Side-chain variants of a minibinder against a transcriptional regulatory protein

The target is a transcriptional regulatory protein, or possibly one domain of it, with the sequence: MIEAAPNPVTTVMRALADPTRRAVFERVFESKEISVAELTRGSGVTQGAISQHLKSLKQAGLVAERAEGRNVYYRAAPQGLEPLVTWMDHYGVFWRERFQNLRDLLKEIDP

The starting minibinder, of 82 residues, has the sequence: SEGLRQAIAAMDAFAARTRQELEEIKAILRVAIRIYKGMGDRRSERDFRRALRDEDELIDDLLDFRDEFRAKMEELIRAAEQ

All structures and binding outcomes described here are computed predictions, not measurements.

The first step combines R34Y and F65L in the binder. R34, on helix 1, forms a salt bridge with target E26, while F65, on helix 2, rests against target L102, R103 and L106. After these mutations, the predicted affinity is higher, and the variant becomes the baseline, the best design so far, from which further variants are made. Y34 lies along target E26 and hydrogen-bonds to E30, and L65 exchanges target L106 for F99. Binder M11 and T18 also reach target L102 and W95, respectively, and binder D61 gains a salt bridge with target R103. The smaller leucine may let the helices settle closer, but neither mutation is tested alone.

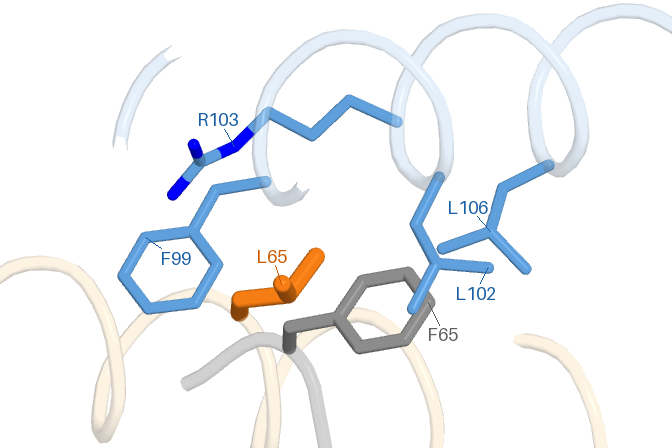
Binder F65L beside target F99, L102, R103 and L106, with the old side chain gray, the new one orange and target residues blue. Throughout, dashed lines are the polar contacts of just the one model drawn; the text counts only contacts that most of the models share.

The next step pairs V31Y with D61W. On helix 1, V31 touches target R22, F25 and E26; on helix 2, D61 touches target F99 and holds R103 through a salt bridge and a backbone hydrogen bond. Given these mutations, predicted binding drops sharply. The variant cannot be placed reliably on the target, so crowding by the large rings and loss of the charge pair are only possible explanations.

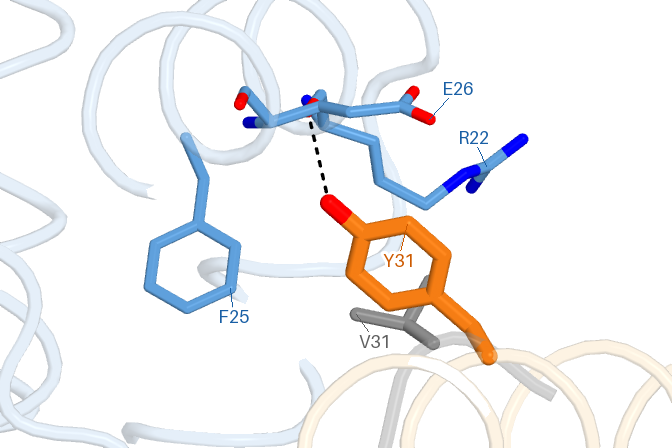
Binder V31Y with target R22, F25 and E26.

F14R and E68D alter a helix 1 ring that leans on target W95 and a helix 2 glutamate that pairs with target R103. The computed verdict on binding is much worse. No dependable pose emerges. Arginine may be a poor substitute in a nonpolar contact, and aspartate may be too short for the salt bridge, but the effects cannot be separated.

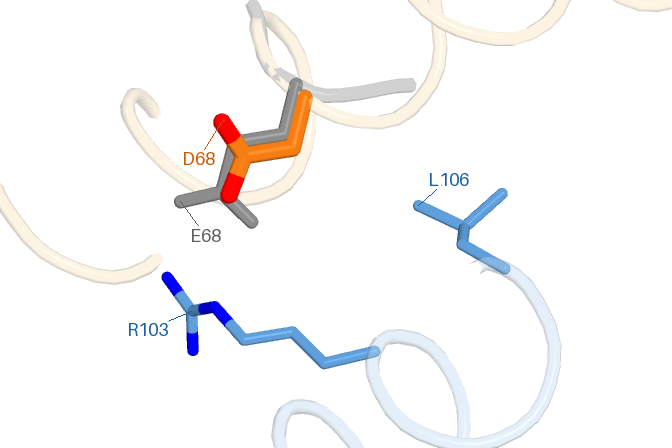
Binder E68D near target R103 and L106, with the variant superposed on the earlier design's pose.

On helix 2, L62A and F69E replace a leucine touching target F99 and a phenylalanine touching target L102 and L106. Binding of this variant is expected to decrease greatly relative to the baseline. A62 still meets F99, but E69 retains only L106, several helix 1 contacts shift, and binder D61 loses its salt bridge. A charge beside the target's leucines is a likely cost, perhaps compounded by the smaller alanine.

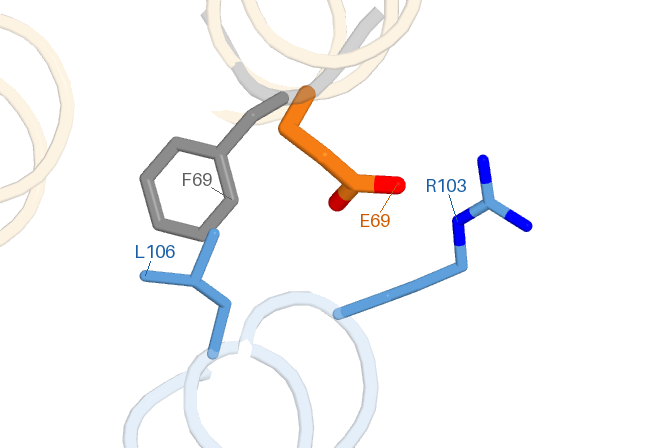
Binder F69E near target R103 and L106, with the old binder superposed on the new pose.

F69D then changes only the ring that covers target L102 and L106. Under this mutation, the modelled affinity moves far downward. D69 makes no lasting contact with the target, and the distant binder Y36 loses its hydrogen bond to the backbone of target P78. This leucine patch appears to need a hydrophobic partner, which would also fit the preceding result.

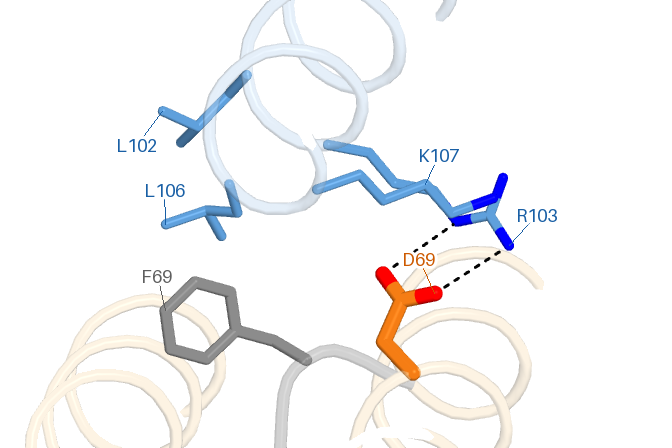
Binder F69D with target L102, R103, L106 and K107.

L65W places tryptophan where the binder's leucine meets target F99, L102 and R103. The prediction is that it weakens binding. W65 keeps L102 and R103 but loses F99, and binder M11, I25 and Y36 each give up an interaction. The indole is probably too bulky to sit here without disturbing the rest of the interface.

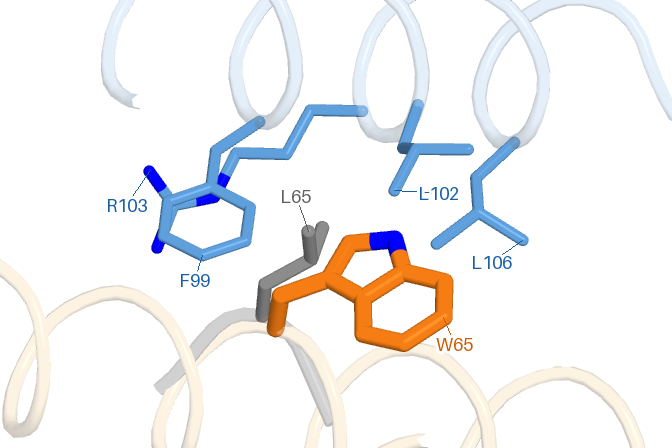
Binder L65W with target F99, L102, R103 and L106.

T18M and K72F involve both helices: T18 touches target W95, and K72 lies against target L106 and I109. After these mutations, the predicted affinity is about the same, and the baseline is kept. M18 additionally reaches target F99 and F72 reaches target P111, while binder M11 parts from target L102. The added contacts bring no net benefit, whether because each mutation is neutral or because their effects cancel.

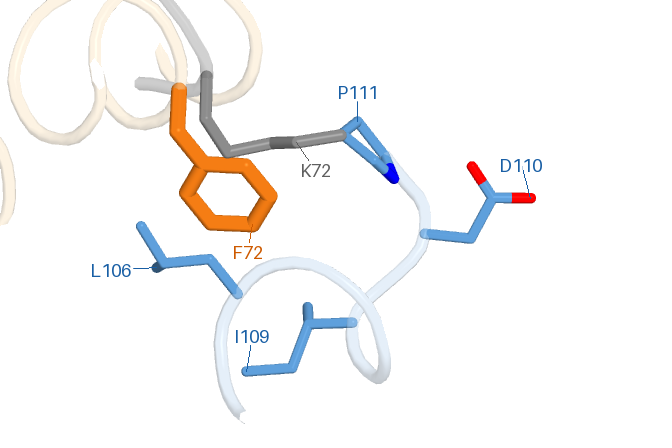
Binder K72F with target L106, I109, D110 and P111.

A32Y enlarges a helix 1 alanine that only grazes target L81. Given this mutation, computed binding drops steeply. The complex has no well-defined arrangement from which to read new contacts. The likely inference is that the space around this alanine is too tight for a tyrosine ring; light contact need not mean spare room.

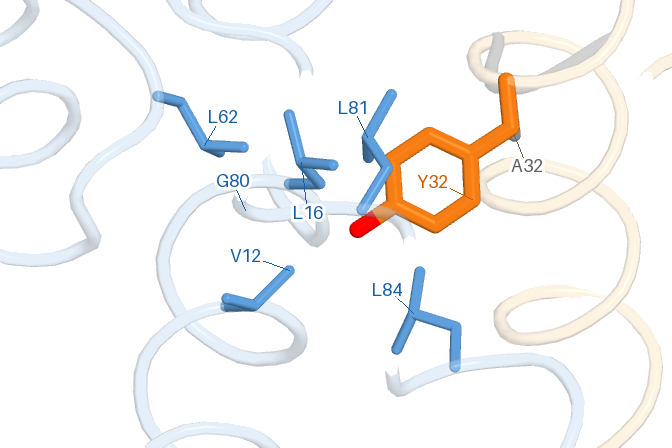
Binder A32Y near target V12, L16, L81 and L84, with the variant superposed on the earlier design's pose.

I28G removes a helix 1 side chain nestled against target M13 and L16. Binding is predicted to worsen. G28 merely brushes L16, and a new contact between binder A27 and target R22 does not compensate. Lost hydrophobic burial is a plausible cause, as is the tendency of glycine to destabilize a helix.

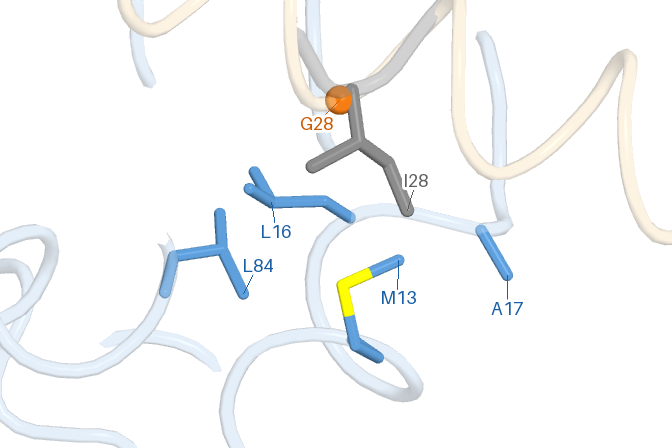
Binder I28G with target M13, L16, A17 and L84.

The next step makes R50V and L62E on helix 2, where R50 forms a salt bridge with target D89 and L62 touches target F99. With this variant, binding is expected to decrease relative to the baseline. V50 has no persistent partner, whereas E62 remains against F99. Either the missing charge pair or the cost of desolvating a carboxylate beside a nonpolar ring could be responsible.

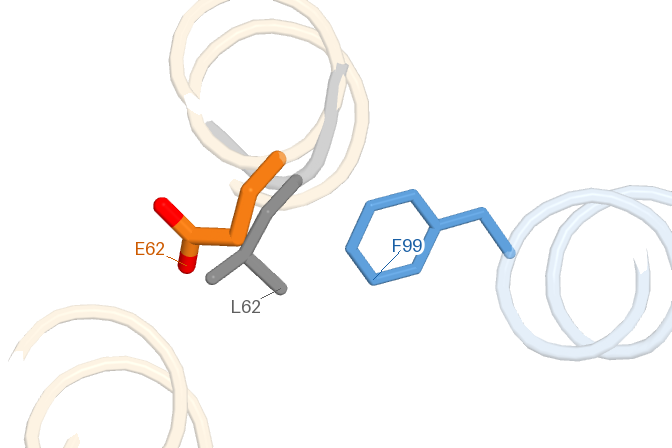
Binder L62E with target F99.

L65Q substitutes a polar amide for the leucine adjoining target F99, L102 and R103. Under this mutation, the predicted affinity moves downward. Q65 loses F99, and binder M11, I25 and Y36 lose the same interactions as with tryptophan, although binder D54 gains a salt bridge with target R96. Since glutamine is close to leucine in size, the site seems to select for hydrophobicity as well as fit.

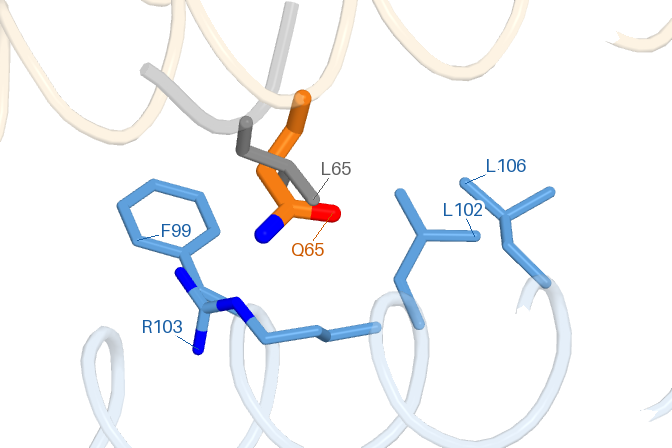
Binder L65Q with target F99, L102, R103 and L106.

E21M and L65H change a helix 1 glutamate without a stable target partner and, again, the leucine beside target F99, L102 and R103. The pair is predicted to weaken binding. M21 reaches target W95, and H65 keeps the leucine's neighbours while hydrogen-bonding to R103 and the F99 backbone. However, binder D61 loses its salt bridge to R103, and binder E68 no longer rests against that arginine. The new hydrogen bonds may not repay these losses, though a contribution from M21 cannot be excluded.

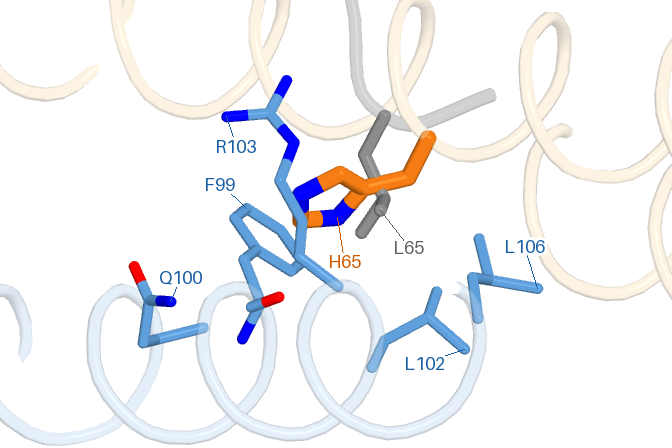
Binder L65H with target F99, Q100, L102, R103 and L106.

E24T and Y34R both fall on helix 1, where E24 touches target A17 and Y34 engages target E26 and E30. After these mutations, the computed affinity is essentially the same, so neither is retained. T24 still touches A17, and R34 restores the salt bridge with E26. This acidic patch seems to accept either tyrosine or arginine, which suggests, without isolating it, that F65L mattered more in the first step.

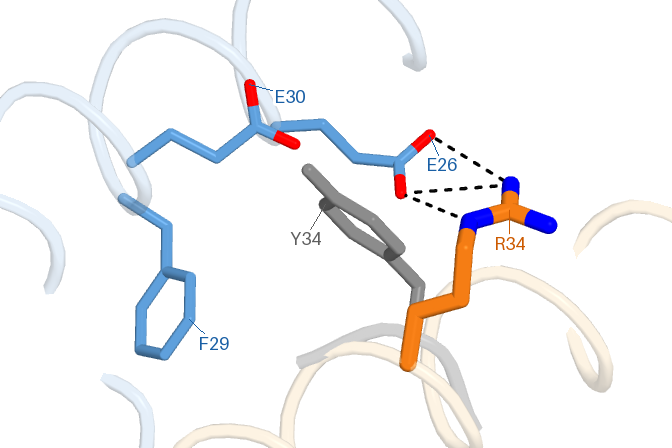
Binder Y34R with target E26, F29 and E30.

E24Q removes the charge from the same glutamate next to target A17. Given this mutation, predicted binding stays level, and the baseline stands. Q24 makes no consistent contact with the target, implying that neither the charge nor the contact with A17 contributes much.

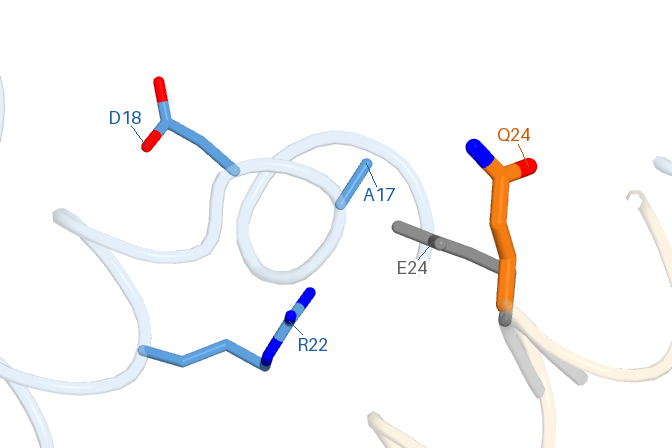
Binder E24Q with target A17, D18 and R22.

R50Y and F69D replace the arginine paired with target D89 and the ring over target L102 and L106. The modelled verdict on binding is far worse. No trustworthy pose is available to explain it. Because F69D alone already carries a large penalty, the result says little about tyrosine at position 50.

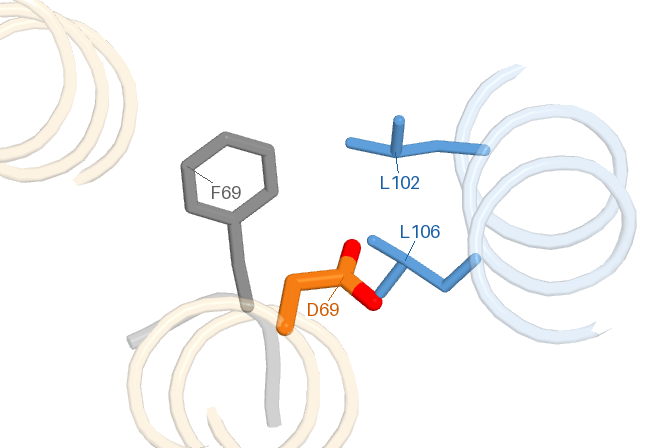
Binder F69D near target L102 and L106, with the variant superposed on the earlier design's pose.

S44M and A51N lie early in helix 2, where S44 has no regular target contact and A51 touches target M88. Binding of this variant is expected to increase relative to the baseline, and both mutations are carried forward. M44 extends to target E82, and N51 stays against M88; binder Y36 gains packing against target P78, while binder I25 leaves target W87. The longer methionine may widen the interface, but its share cannot be distinguished from that of the asparagine.

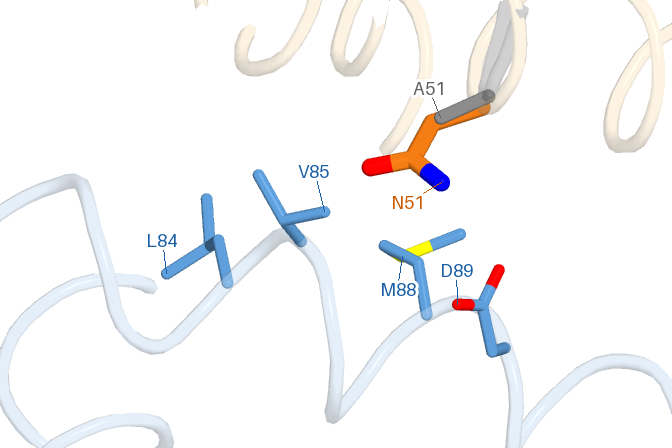
Binder A51N with target L84, V85, M88 and D89.

On this new baseline, T18L replaces the helix 1 threonine that touches target W95. Under this mutation, the predicted affinity moves upward, and the leucine is kept. L18 spans target W95 and F99, plausibly burying more of their rings while also favoring the helix. Methionine reaches the same residues without a gain, so leucine's shape may matter, although that comparison is clouded by K72F and a different baseline.

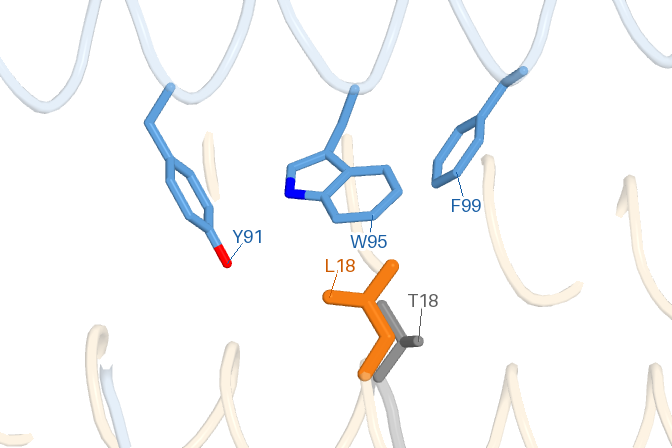
Binder T18L with target Y91, W95 and F99.

The best design overall carries T18L, R34Y, S44M, A51N and F65L. It is predicted to bind far better than the start, with a confidently modelled interface in which binder N51 also hydrogen-bonds to target D89.

Its sequence is: SEGLRQAIAAMDAFAARLRQELEEIKAILRVAIYIYKGMGDRRMERDFRRNLRDEDELIDDLLDLRDEFRAKMEELIRAAEQ

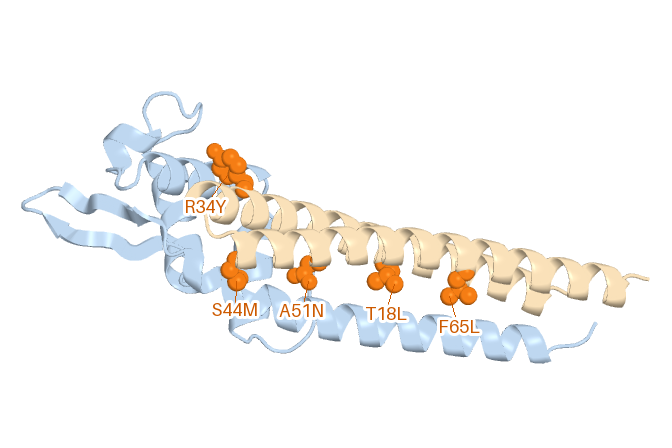
The final complex, with the target pale blue, the binder pale orange and side chains that differ from the start as orange spheres.

The predictions favor a binder that covers this target's extended hydrophobic surface with nonpolar side chains of matching size. Single mutations give the clearest support for binder F69 against target L102 and L106, binder I28 against target M13 and L16, and binder L18 against target W95 and F99. At binder position 65, leucine is preferred to bulkier or more polar residues. In the final model, binder F14, L58 and L62 complete the cover of target W95 and F99, while binder I35, Y36, M39 and F48 line the surface around target F29, P78 and L81.

Around this core, the predictions are consistent with keeping the salt bridges from binder D61 and E68 to target R103 and from binder R50 to target D89, although none is tested alone. They favor M44 and N51 as a pair, and appear tolerant at binder positions 24 and 34. They disfavor an acidic residue at 69, glycine at 28 and tyrosine at 32 and, on the weaker evidence of paired mutations, charges at 14 or 62 and large rings at 31 or 61.